# Reading a Helical Target: A Minibinder for Serine O-acetyltransferase

Target, serine O-acetyltransferase: MNAIEHLIGFRNSIPKPFRRFITFLIQLYGADIPQTTQIGRNVRFPHNATGTVLHPNVVIKENCVIYQNVTIGRSDVEKPFTGDFELVIEEGCIVGAGAKILAAQGKPLHVGKKSMIGANAVLLCSTGDNEVWAGVPARKVGMRNQGN
Starting binder, a 76-residue minibinder: SGFAADRVERYFFEDTDHDLVIFVDDERDTAIVVGRHKGSDEAVAVPVDGFNSITLDDIKALPTVIQFTLDLRRAN

The binder sits on a largely greasy stretch of the target. Helices supply His6, Leu7, Phe10, Pro17, Phe18, Arg20, Phe21, Phe24, Leu25, Leu28 and Tyr29, and loops add Ile14 and Pro15. Two parts of the binder do most of the work. On strand 4, Val46 and Pro47 touch the target's Phe21, Val48 touches its Phe18, and Asp49 forms a salt bridge with its Arg20. On helix 1, Leu62, Val65, Phe68 and Thr69 line up along the target's aromatic residues.

Structures and changes in binding alike are computed here; nothing has been measured. Each round tries one edit to the binder on the best design so far, the incumbent. Try answering each question before reading on.

## Val46 to Ala

Q: Val46 sits on strand 4. What happens if its side chain is trimmed to Ala?

A: The edit is predicted to destabilize the complex, so the incumbent keeps Val46. Val46 rests against the target's Phe21, while the Ala variant gives no pose that can be trusted. A likely reason is that Ala offers less greasy surface to the aromatic ring.

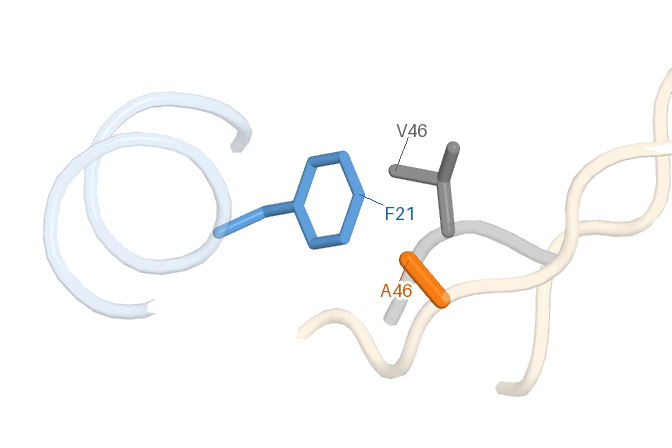
Val46 to Ala laid onto the earlier design's pose, with the old side chain gray, the new one orange and the target's Phe21 blue. Only one of the repeated predictions is pictured each time, with dashes for its possible hydrogen bonds; the description keeps to bonds found in a majority of the models.

## Leu72 to Phe

Q: Leu72 lies toward the end of helix 1. Does an aromatic ring do better there?

A: Yes, predicted affinity rises, and Phe72 joins the incumbent. Leu72 makes only slight contact with the target's Leu7, Leu25 and Tyr29. Phe72 sits firmly against Ala3, Leu7 and Tyr29 of the target, probably because the larger ring covers more greasy surface.

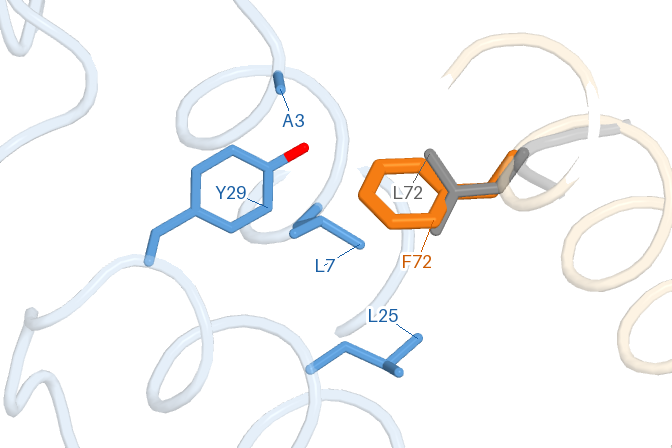
Leu72 to Phe, with the target's Ala3, Leu7, Leu25 and Tyr29.

## Pro47 to Phe

Q: Pro47 is on strand 4, beside Val46. How does Phe fare in its place?

A: It is predicted to bind much worse, and Pro47 stays. Pro47 leans on the target's Phe21, but the variant yields no reliable pose. With no dependable contacts to compare, the cause remains open.

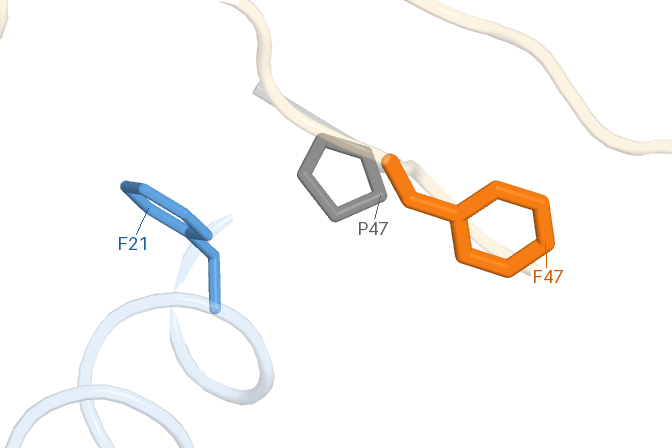
Pro47 to Phe laid onto the earlier design's pose, with the target's Phe21.

## Asp15 to Glu

Q: Asp15 is in a binder loop. What does a slightly longer acid do?

A: The edit is predicted to be beneficial, and Glu15 is carried forward. Yet neither Asp15 nor Glu15 holds a steady contact with the target. The one shift seen is a loss elsewhere, as the binder's Asp58 no longer touches the target's Pro15. The contacts don't explain the gain.

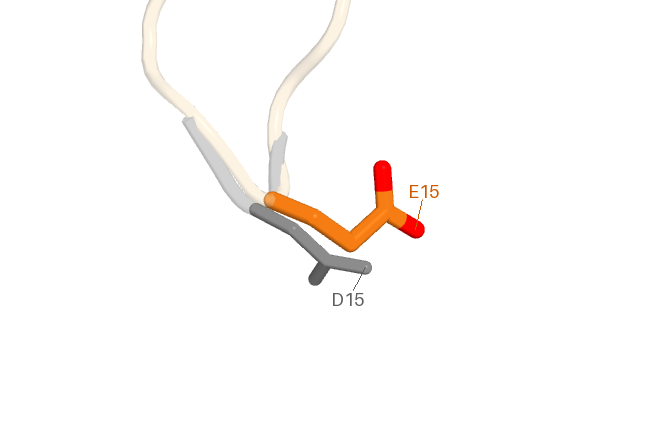
Asp15 to Glu, with no target residue close enough to be drawn.

## Leu62 to Phe

Q: Leu62 is on helix 1. Can this position also take a Phe?

A: Predicted affinity falls sharply, and the incumbent keeps Leu62. Leu62 nestles against the target's Phe18; with Phe62 the modelled interface can't be relied on. The bulkier ring may simply be too large for this spot.

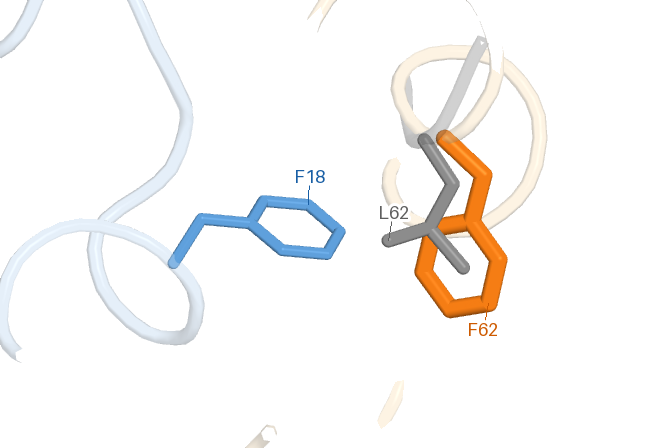
Leu62 to Phe, with the target's Phe18.

## Pro47 to Phe, with Glu15 in place

Q: The strand 4 edit returns, now on an incumbent that carries Glu15. How does it fare?

A: This time it is predicted to bind better, and Phe47 enters the incumbent. Where Pro47 touches only the target's Phe21, Phe47 reaches Arg20, Phe21 and Phe24. Nearby, the binder's Val48 gains the target's Pro17, and Asp49 gains packing on Arg20 and a backbone-to-backbone hydrogen bond with Pro17, though Ile54 lets go of Pro17. The broad, greasy ring plausibly helps, but why the same edit fails without Glu15 is unclear.

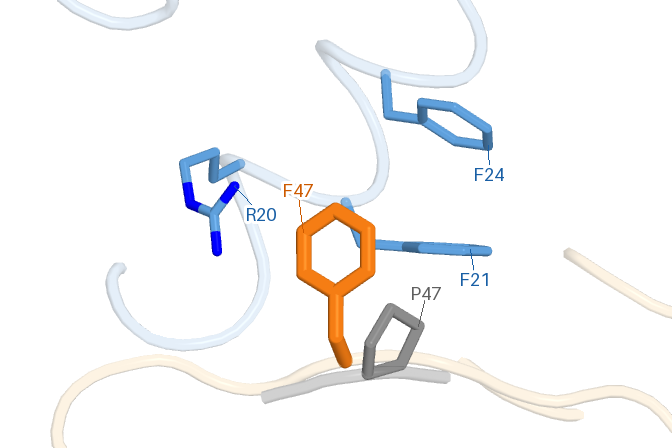
Pro47 to Phe on the design carrying Glu15, with the target's Arg20, Phe21 and Phe24.

## Thr69 to Arg

Q: Thr69 is on helix 1. Is there a place for a long, positively charged side chain?

A: Apparently not: the edit is predicted to be strongly deleterious, and Thr69 remains. Thr69 packs against the target's Phe21, and the Arg variant has no dependable pose. Placing a charge beside a greasy ring is a plausible cost.

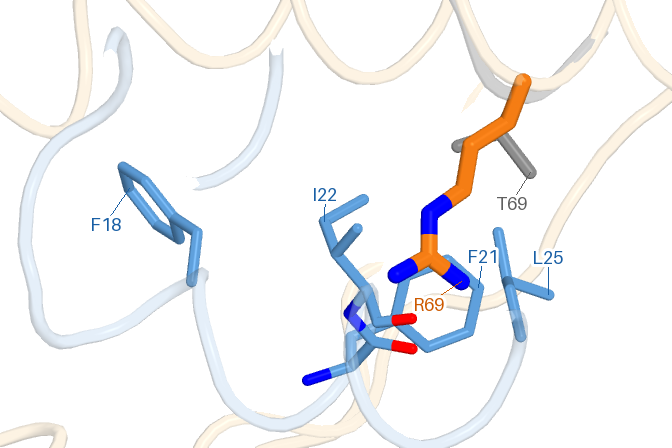
Thr69 to Arg laid onto the earlier design's pose, with the target's Phe18, Phe21, Ile22 and Leu25.

## Phe68 to Asp

Q: Phe68 is one turn or so from the helix's end contacts. What if it becomes a small acid?

A: The complex is predicted to be heavily destabilized, and the incumbent is unchanged. Phe68 covers the target's Leu7 and Phe10, contacts that can't be confidently modelled with Asp68. A negative charge is likely a poor stand-in for a greasy ring here.

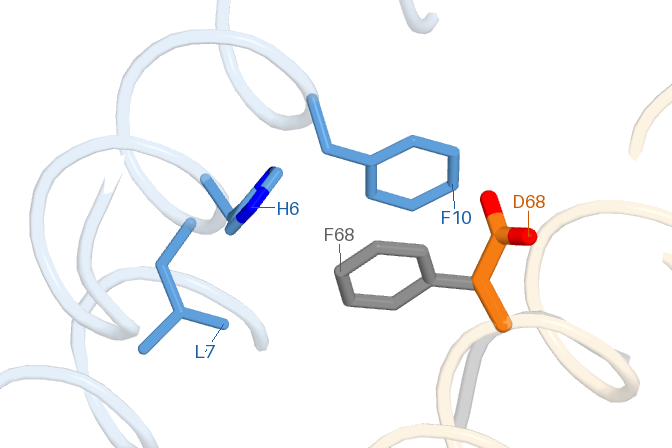
Phe68 to Asp laid onto the earlier design's pose, with the target's His6, Leu7 and Phe10.

## Val48 to Ile

Q: Val48 is on strand 4. Does one more carbon help?

A: It is predicted to bind far worse, so Val48 stays. Both side chains touch the target's Pro17 and Phe18, so the listed contacts give no reason for the fall.

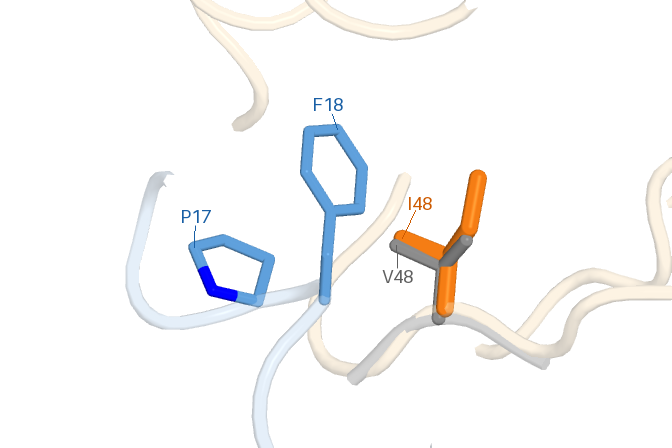
Val48 to Ile, with the target's Pro17 and Phe18.

## Asn76 to Asp

Q: Asn76 is the binder's last residue. What follows from swapping its amide for an acid of similar size?

A: Predicted affinity drops a long way, and Asn76 is kept. Asn76 hydrogen-bonds to the target's Tyr29, and the Asp variant offers no trustworthy pose in which to find that bond. The added negative charge is the obvious difference, and may be what the site tolerates poorly.

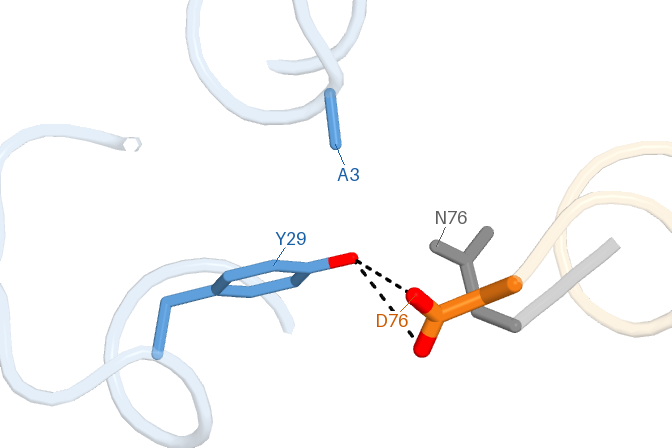
Asn76 to Asp, with the target's Ala3 and Tyr29.

## Phe72 to Leu

Q: What if position 72 on helix 1 goes back to its original Leu?

A: The reversal is predicted to be deleterious, and Phe72 holds its place. Firm contact with the target's Ala3, Leu7 and Tyr29 gives way to a light touch on Leu7, Leu25 and Tyr29. This agrees with the earlier round at this position: the smaller side chain probably covers too little.

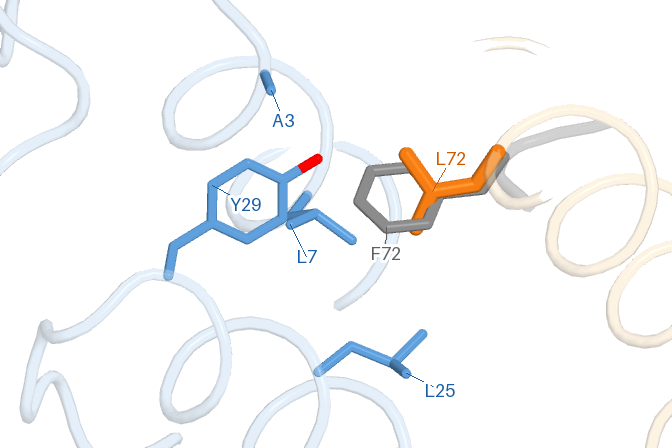
Phe72 to Leu, with the target's Ala3, Leu7, Leu25 and Tyr29.

## Phe68 to Val

Q: Asp at position 68 changed both size and charge. What if the side chain stays greasy but shrinks?

A: Val68 is also predicted to bind far worse, and Phe68 remains. The ring's contacts with the target's Leu7 and Phe10 are again replaced by no reliable pose. Greasiness alone seems insufficient; the size or aromaticity of Phe appears to matter too.

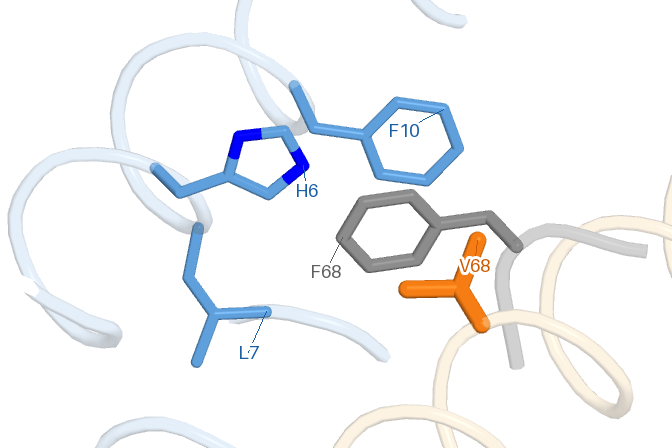
Phe68 to Val, with the target's His6, Leu7 and Phe10.

## Phe72 to Trp

Q: Can position 72 use a still larger aromatic side chain?

A: The edit is predicted to stabilize the complex, and Trp72 becomes part of the incumbent. Phe72's contacts with the target's Ala3 and Leu7 are given up, Tyr29 is kept, and Leu25 and Leu28 are gained, along with a hydrogen bond to Tyr29. Trp likely suits the spot by pairing a broad greasy surface with a polar group.

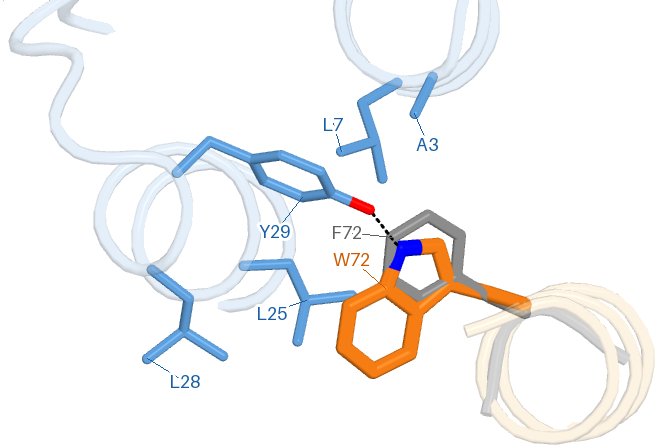
Phe72 to Trp, with the target's Ala3, Leu7, Leu25, Leu28 and Tyr29.

## Val65 to Phe

Q: Val65 is on helix 1, between Leu62 and Phe68. Would an aromatic ring improve it?

A: No, the complex is predicted to be greatly destabilized, and Val65 stays. Val65 fits against the target's Ile14 and Phe18, while Phe65 leaves no pose worth trusting. Excess bulk is the likeliest problem.

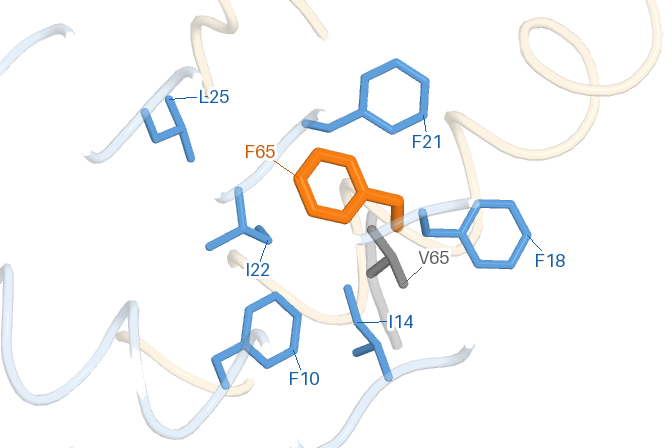
Val65 to Phe, with the target's Phe10, Ile14, Phe18, Phe21, Ile22 and Leu25.

## Phe47 to His

Q: On strand 4, can a smaller, more polar ring replace Phe47?

A: His47 is predicted to be severely deleterious, and the incumbent retains Phe47. Solid contact with the target's Arg20, Phe21 and Phe24 shrinks to a faint touch on Pro17 and Phe21. The polar ring is probably a weaker match for the greasy surface.

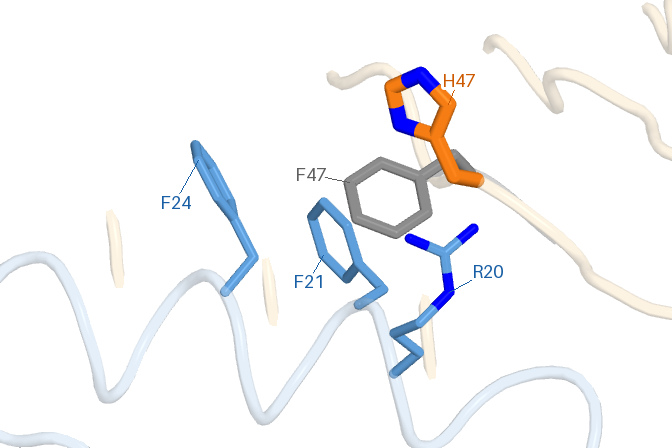
Phe47 to His, with the target's Arg20, Phe21 and Phe24.

## Phe47 to Tyr

Q: Tyr keeps the full ring and adds a hydroxyl. Is that a safe change at position 47?

A: Predicted affinity again falls steeply, and Phe47 is kept. Tyr47 gains a hydrogen bond to the target's Arg20 and still packs on Arg20 and Phe21, but loses Phe24. The new polar contact evidently doesn't make up for the change, perhaps because the hydroxyl sits poorly in greasy surroundings.

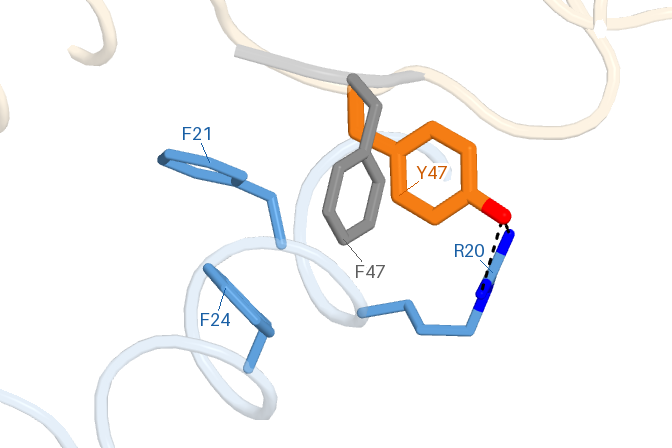
Phe47 to Tyr, with the target's Arg20, Phe21 and Phe24.

## The best design

The overall best is the incumbent carrying Glu15, Phe47 and Trp72. It is predicted to bind far better than the starting design, with a confidently modelled interface.

Best binder: SGFAADRVERYFFEETDHDLVIFVDDERDTAIVVGRHKGSDEAVAVFVDGFNSITLDDIKALPTVIQFTLDWRRAN

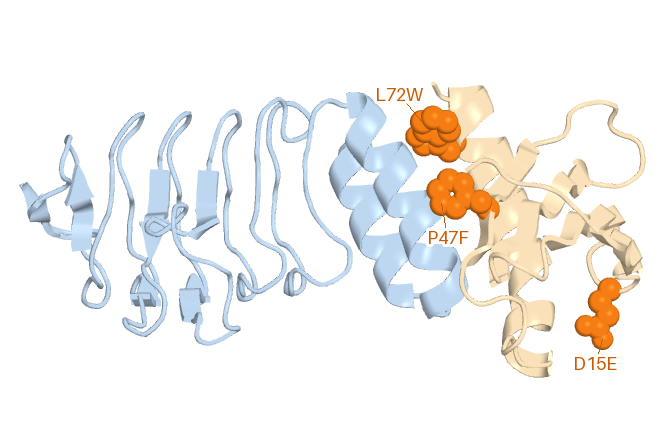
The whole final complex, with the target pale blue, the binder pale orange and the side chains that differ from the start shown as orange spheres.

## What this target wants from a binder

The predictions favor a greasy surface whose side chains are sized position by position. On strand 4, Val46 does better than Ala against the target's Phe21, and Val48 better than Ile. Position 47 favors Phe over His or Tyr, although Phe beat Pro only once Glu15 was present. Asp49, never varied, pairs its charge with the target's Arg20.

On helix 1, bulk helps in some places and hurts in others. Position 72 improves from Leu to Phe to Trp, near the target's Tyr29, and position 68 needs its Phe, since both Asp and Val do far worse. Leu62 and Val65, facing the target's Phe18, are better left without an aromatic ring. Thr69 should not become Arg, and at the chain's end Asn76 is preferred to Asp near Tyr29.

What to avoid, then, is new charge at positions 68, 69 and 76, and extra bulk at 48, 62 and 65. Glu15 is a caution of another kind: it is predicted to help without touching the target, so its benefit may not carry over to other binders.